Designing a nanobody against the REDY-like protein HapK

The target is HapK, a REDY-like protein from Alphaproteobacteria. Its binding site comprises a helical stretch, the strand that follows it and nearby loops.

Target sequence: MRIIALFNLKPDVAIADYESWAAKSDMPGVRSLVSVKDFNVYRTTGLLFADGAPPYQYVEILDITHMDEFQKDCASDLVSQLGAELANFADNAVFMTTELMMEG

Starting nanobody: EVQLAESGGGLVEPGGSLRLSCAASGRTSGIWTLGWGRQAPGKQRELVATITRRGAATYVDSVKGRFTISRDNAKNTVYLQMNSLKPEDTAVYYCNAASFSEEGILQQSWGQGTQVTVSS

Structure prediction before any mutation:
Amino acid sequence: MRIIALFNLKPDVAIADYESWAAKSDMPGVRSLVSVKDFNVYRTTGLLFADGAPPYQYVEILDITHMDEFQKDCASDLVSQLGAELANFADNAVFMTTELMMEG
Amino acid sequence: EVQLAESGGGLVEPGGSLRLSCAASGRTSGIWTLGWGRQAPGKQRELVATITRRGAATYVDSVKGRFTISRDNAKNTVYLQMNSLKPEDTAVYYCNAASFSEEGILQQSWGQGTQVTVSS
Repeated sequence: MRIIALFNLKPDVAIADYESWAAKSDMPGVRSLVSVKDFNVYRTTGLLFADGAPPYQYVEILDITHMDEFQKDCASDLVSQLGAELANFADNAVFMTTELMMEG
Repeated sequence: EVQLAESGGGLVEPGGSLRLSCAASGRTSGIWTLGWGRQAPGKQRELVATITRRGAATYVDSVKGRFTISRDNAKNTVYLQMNSLKPEDTAVYYCNAASFSEEGILQQSWGQGTQVTVSS
């Protein structure tokens, strides 16, 4: 199962501060969870074939084993703390659950 | 949404103690953490203590050993016991919640603030 998060940093947050935290805390912490198969954070660099700013600065892609296992990990103090810390950097992060619609 | 109501601020002498309280109401099922931030004059607001639903607490170094955060899950209330207060602790203290909205948005909510003044 794949979870996708989209967000922008708060106006007063430096990119370097968020990315340092993500490298030191968020990515190692989330990747240590039993339910997490993979976790990647992408910084957007632009729009495809256009000059405007992308609507989101960051995309998280989280691949989990099963929702039941992930819910158990999300009840942990580690995940609760990481979520609270992310909320300090970003005030618009939306987390969406997805399933593969069709194999191409 | 989550609504937060603080109480317990006041004027205290250096070395004194205060206990802050904050009641959370509204959509409390989405709350991940409760906490306290503070804003001194001319400075940005900083989180000083957070507590998870299971009771794990985190503190900034400047208050560690002097402040204790606790929560009563049945009342959706968070407390900050502040001991050995110093003039540099003078600030407006804000209750904080990190939560998910009904739209799946991870966000922070802040209370109205309560003034703590440490002065001889």

Residues are numbered sequentially along each chain, not by an antibody scheme. However plausible they look, all structures and binding effects here are computed, not measured. Each design is made from the best so far, called the parent, and compared with it. Edits are always to the binder.

1. Binding after Leu106Arg, in CDR3, is predicted to be weaker. The parent's leucine lies against target Gly83, Leu86, Ala87 and Phe95, while its backbone hydrogen-bonds to that of target Ala93. The arginine variant has no reliable placement, plausibly because a long, charged side chain suits this nonpolar patch poorly.

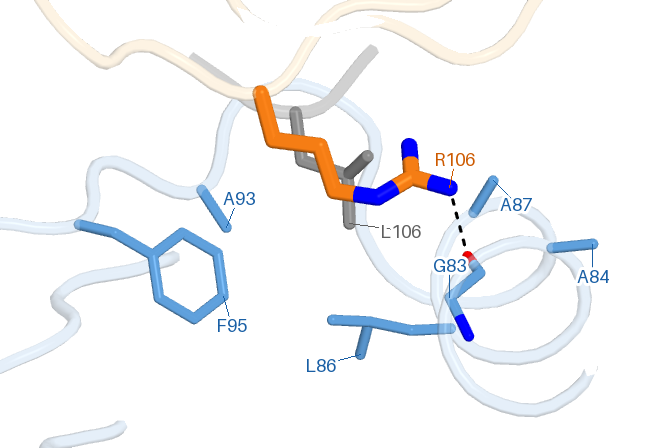
Leu106Arg near target Gly83, Leu86, Ala87 and Phe95, with the old side chain gray, the new one orange and target residues blue. In every panel, a dashed line is a polar contact in that particular model; the description keeps to bonds found in a majority of the models.

2. Against the parent, Thr52Ile in CDR2 is predicted to make a poorer binder. Threonine hydrogen-bonds to target Asp77 and rests against it and Ser80. Isoleucine keeps the branching but lacks the hydroxyl, which may be why the modelled complex becomes uncertain.

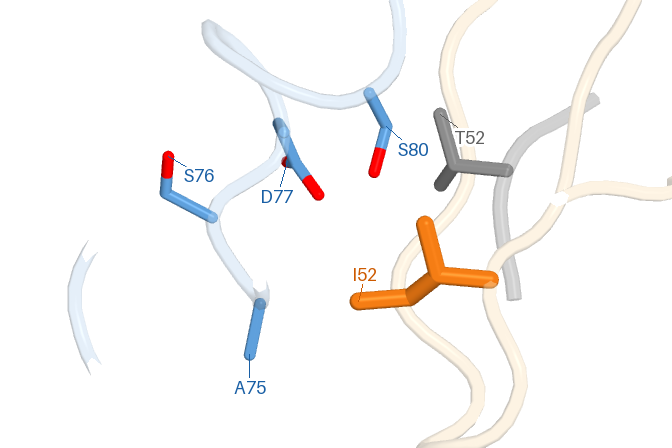
Thr52Ile beside target Asp77 and Ser80.

3. Leu106Tyr reduces predicted engagement of the target. No dependable binding mode emerges. The rigid ring and its hydroxyl probably fit badly where leucine nestles between the target's helix and strand.

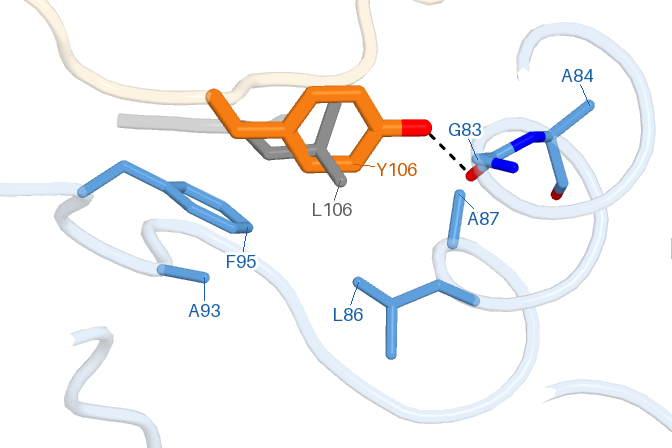
Leu106Tyr among target Gly83, Leu86, Ala87 and Phe95.

4. The Ala98Trp form, edited in CDR3, is expected to perform worse than the parent. Binder Ala98 meets target Ala84, one small side chain against another. Tryptophan likely needs more room than this spot offers, and the variant cannot be placed with confidence.

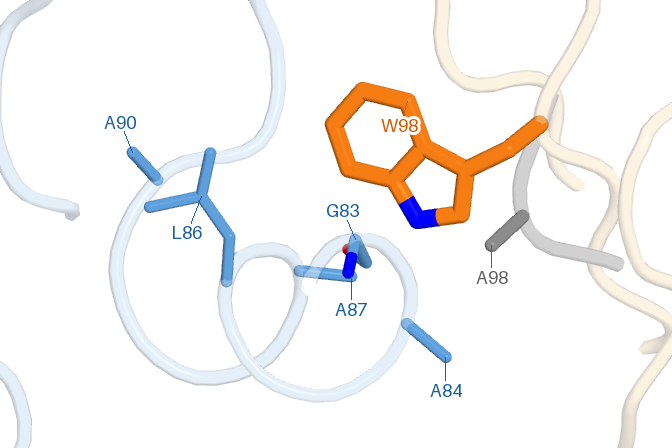
Ala98Trp near target Ala84 and Ala87.

5. Once Phe100Ser and Ile105Val are made in CDR3, the binder is predicted to grip more loosely. In the parent, Phe100 contacts target Phe95, and Ile105 contacts target Asn92 and Val94. Both edits remove nonpolar surface, a possible reason for the unsettled complex, but their effects cannot be separated.

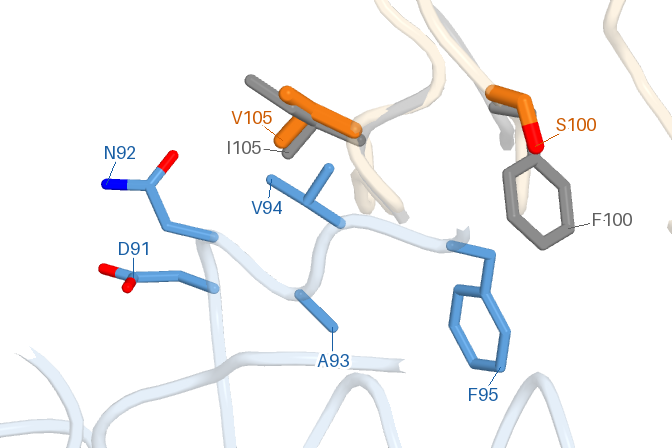
Phe100Ser and Ile105Val along target Asn92, Val94 and Phe95.

6. Binding after Thr52Gln and Gly104Leu is computed to be weaker, with no trustworthy arrangement of the chains. Glutamine is polar but may be too long to reproduce threonine's bond to target Asp77. CDR3's Gly104 pairs backbone to backbone with target Phe95, and adding a side chain could disturb that. Either edit might be responsible.

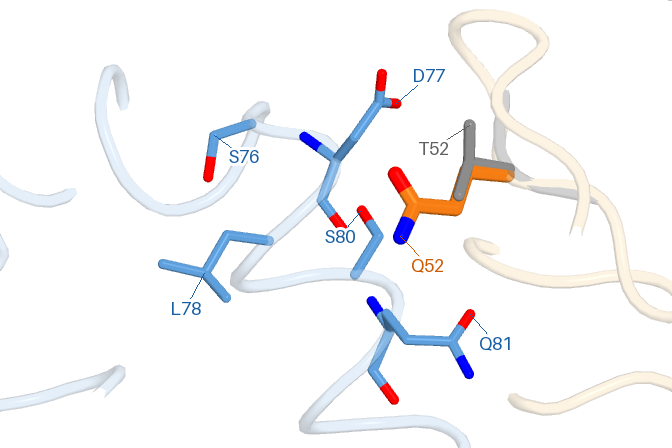
Thr52Gln, overlaid on the parent's pose, near target Asp77, Ser80 and Gln81.

7. Arg54Val, in CDR2, is predicted to leave a poorer binder than the parent. Arginine hydrogen-bonds to the backbone of target Ala75. Valine's short hydrocarbon side chain cannot do so, which may explain why its docking is doubtful.

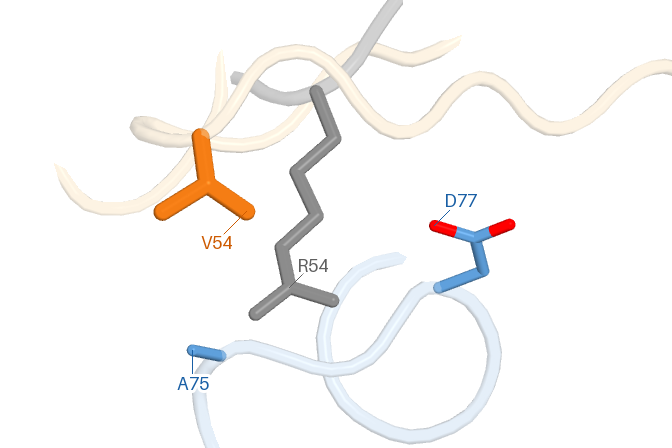
Arg54Val beside target Ala75 and Asp77.

8. Leu106Met lowers predicted engagement, again without a well-defined complex. Methionine is nonpolar and close to leucine in size, but unbranched and more flexible. Taken with arginine and tyrosine, it suggests that the patch around target Leu86 and Phe95 selects for leucine's shape as well as its hydrophobicity.

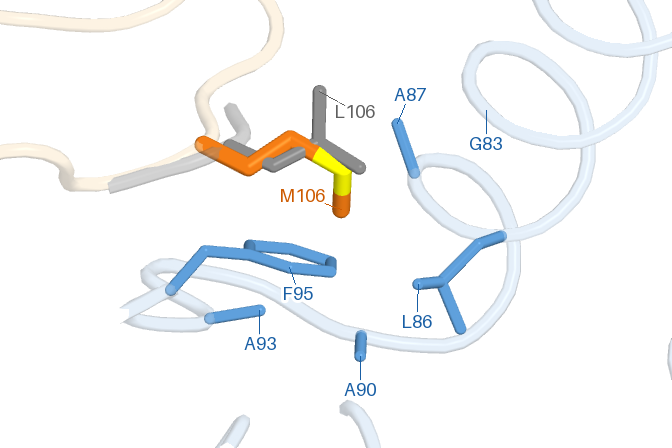
Leu106Met among target Gly83, Leu86, Ala87 and Phe95.

9. The Ala56Tyr form, edited in CDR2, is predicted to perform worse than the parent. Alanine sits against target Asp77, which also holds binder Thr52. An aromatic ring may crowd this corner, though the variant's position is too uncertain to confirm it.

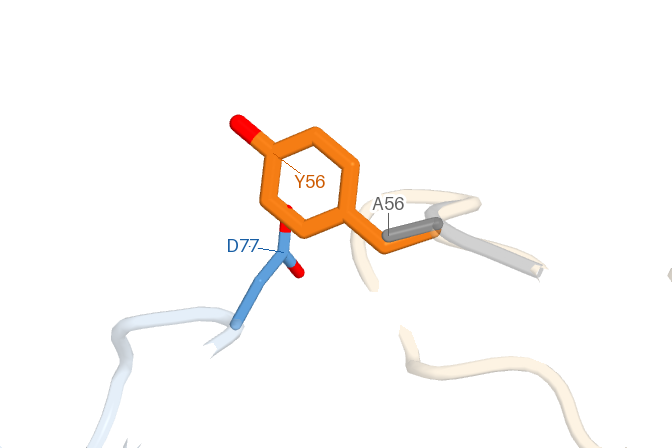
Ala56Tyr, overlaid on the parent's pose, beside target Asp77.

10. Once Gln107Glu is made in CDR3, the binder is expected to grip more tightly. Glutamine only grazes target Ala87 and Asp91, and glutamate only grazes target Ala87 and Asn92. Elsewhere, binder Arg54 gains contact with target Asp77, while binder Thr58 loses its hydrogen bond to target Gln81. These shifts do not clearly explain the gain. Glu107 is carried forward.

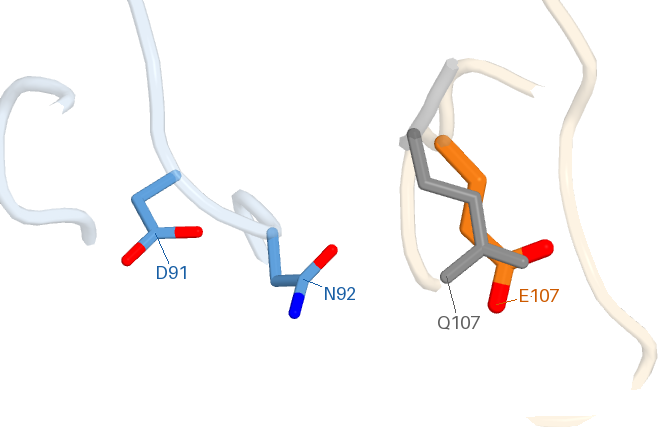
Gln107Glu near target Asp91 and Asn92.

11. Binding after Trp32Gln, in CDR1, is predicted to be about the same. Tryptophan covers target Val79, Ser80 and Gly83, whereas glutamine just brushes target Cys74 and Ser80. The large ring apparently contributes less than its contacts suggest. The parent stays unchanged.

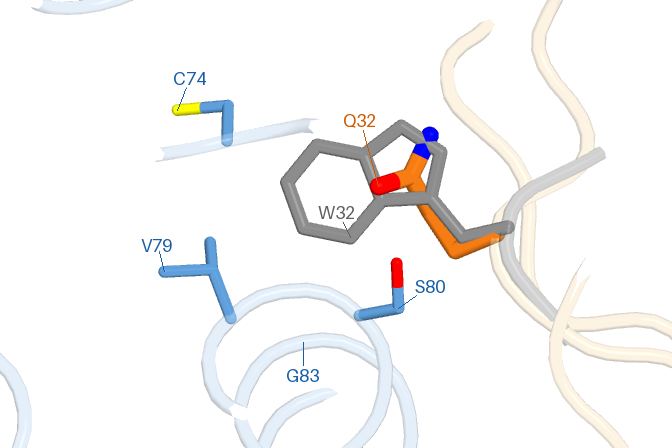
Trp32Gln facing target Cys74, Val79, Ser80 and Gly83.

12. Against the parent, Thr33Pro with Ile105Ala is predicted to make a far poorer binder, with no credible placement. CDR1's Thr33 touches target Ser80 and Ala84, and proline may distort the backbone there. Alanine gives up most of the side chain that meets target Asn92 and Val94. Both designs that shorten binder Ile105 fare worse, but each contains a second edit.

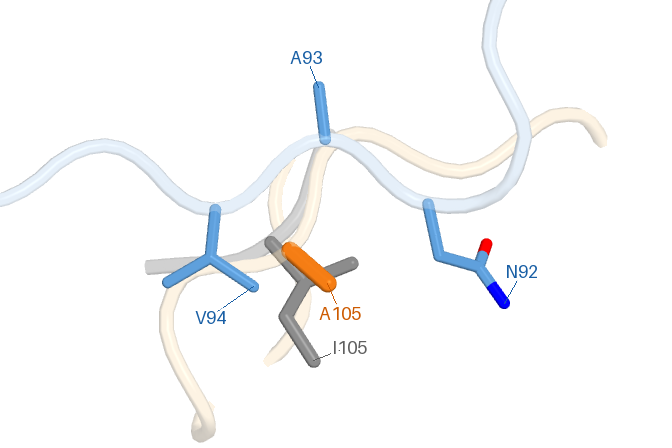
Ile105Ala beside target Asn92, Ala93 and Val94.

13. Gly104Phe with Leu106Tyr greatly reduces predicted engagement and leaves the binding mode unresolved. These binder positions make the backbone hydrogen bonds to target Phe95 and Ala93, and two added rings could obstruct that pairing. Tyrosine alone is unfavorable in design 3, while phenylalanine's share is unknown.

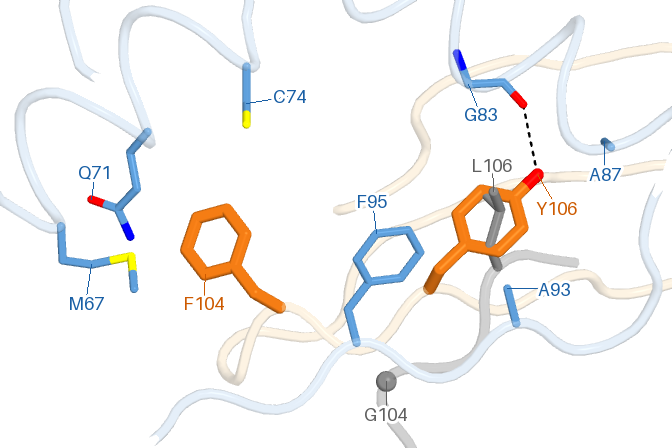
Gly104Phe and Leu106Tyr near target Gly83, Ala87, Ala93 and Phe95.

14. The Thr58Ile form, edited in CDR2, is computed to perform worse than the parent. Threonine now makes only glancing contact with target Gln81, so lost contacts explain little. The isoleucine variant has no convincing fit, perhaps because a purely nonpolar side chain is ill suited to this polar surface.

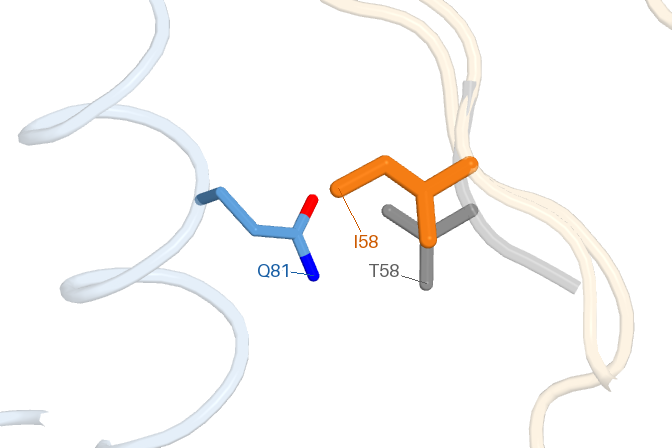
Thr58Ile beside target Gln81.

15. Once Thr28Ile and Thr58Lys are made, the binder is predicted to grip far more tightly. Position 28, in CDR1, has no consistent target contact before or after. Lysine, much longer than threonine, lies along target Gln81 and forms a salt bridge with target Glu85. Target Gln81 also gains contact with binder Thr52 and a hydrogen bond to binder Ala56's backbone. The contacts point to lysine as the likelier cause, though neither edit is tested alone. Both are carried forward.

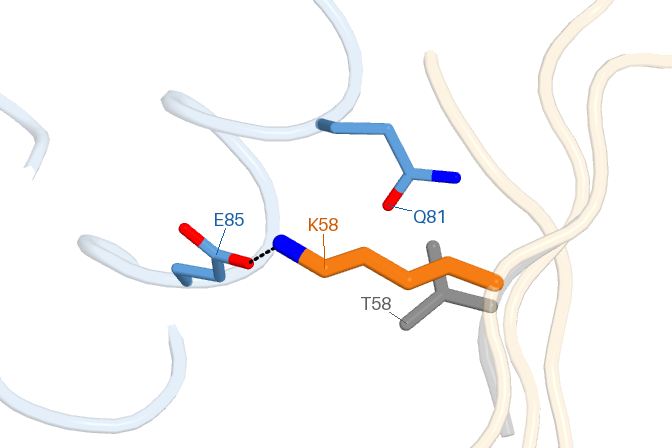
Thr58Lys with target Gln81 and Glu85.

16. Binding after Trp32Leu is predicted to be stronger. Tryptophan in this parent touches target Cys74, Val79, Ser80 and Gly83, and leucine keeps only Ser80 and Gly83. Binder Thr50 and Ala56 also lose their hydrogen bonds to target Gln81, so the contacts do not account for the improvement. Leucine may sit more easily against the helix than tryptophan while keeping a closer contact than glutamine does. Leu32 is carried forward.

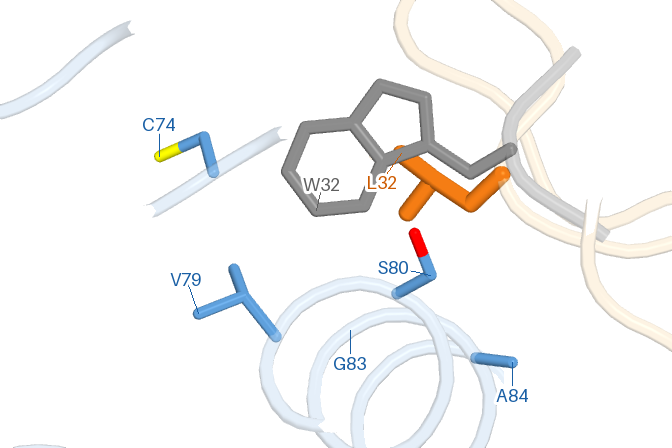
Trp32Leu facing target Val79, Ser80 and Gly83.

17. Against the parent, Arg54Tyr is predicted to leave a poorer binder. Tyrosine lies over target Ala75, Ser76 and Asp77 but lacks arginine's hydrogen bond to the Ala75 backbone. Binder Leu47 and Gln108 also stop packing against target Asn88. As with valine, losing that bond and a positive charge near target Asp77 may be the cost, and broader contact does not compensate.

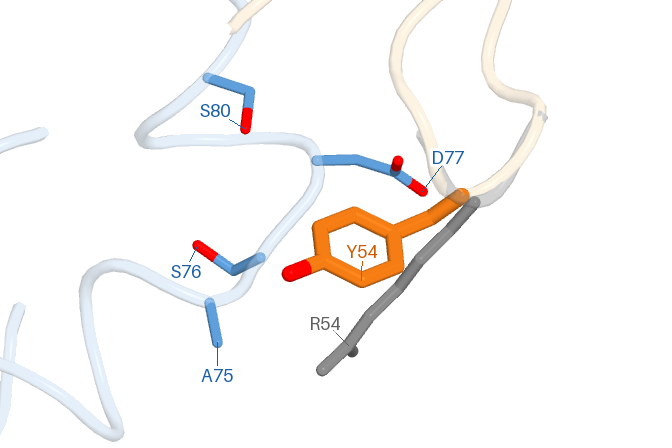
Arg54Tyr beside target Ala75, Ser76 and Asp77.

The best overall is design 16, which carries Thr28Ile, Trp32Leu, Thr58Lys and Gln107Glu. It is predicted to bind far better than the starting nanobody, with a confidently modelled interface.

Final sequence: EVQLAESGGGLVEPGGSLRLSCAASGRISGILTLGWGRQAPGKQRELVATITRRGAAKYVDSVKGRFTISRDNAKNTVYLQMNSLKPEDTAVYYCNAASFSEEGILEQSWGQGTQVTVSS

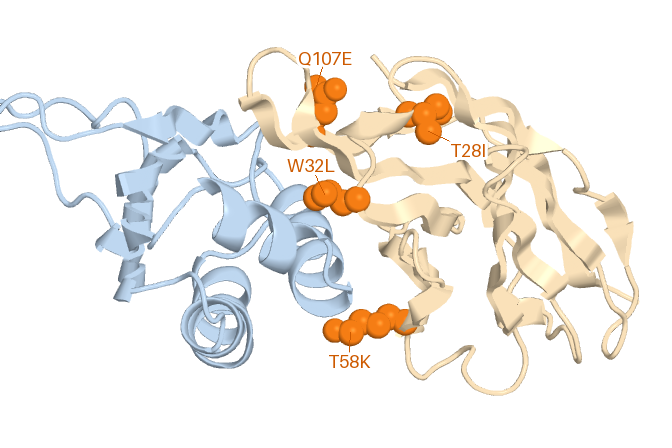
The final complex, with the target pale blue, the binder pale orange and side chains that differ from the start as orange spheres.

Along the target's strand, the predictions favor a CDR3 that pairs with the backbone of Ala93 and Phe95. Keep binder Leu106 in the adjoining nonpolar patch, and avoid arginine, tyrosine and even methionine there. Binder Phe100, Gly104 and Ile105 are also best retained, although that evidence comes only from paired edits. Binder Gln108, never varied, hydrogen-bonds to target Lys10 and Asn88.

On the helix's polar surface, the predictions favor complementary side chains on the binder: Thr52 with its hydroxyl for target Asp77, Arg54 for the target Ala75 backbone, and probably Lys58 for target Gln81 and Glu85. Avoid trading these for nonpolar or aromatic residues.

Where the binder lies close to the helix, the predictions favor modest size: leucine at 32 against target Ser80 and Gly83, and alanine at 56 and 98 against target Asp77 and Ala84. Glutamate is favored at binder position 107, for reasons that remain unclear. Avoid adding aromatic bulk, since every design that introduces a ring of that kind is predicted to bind worse.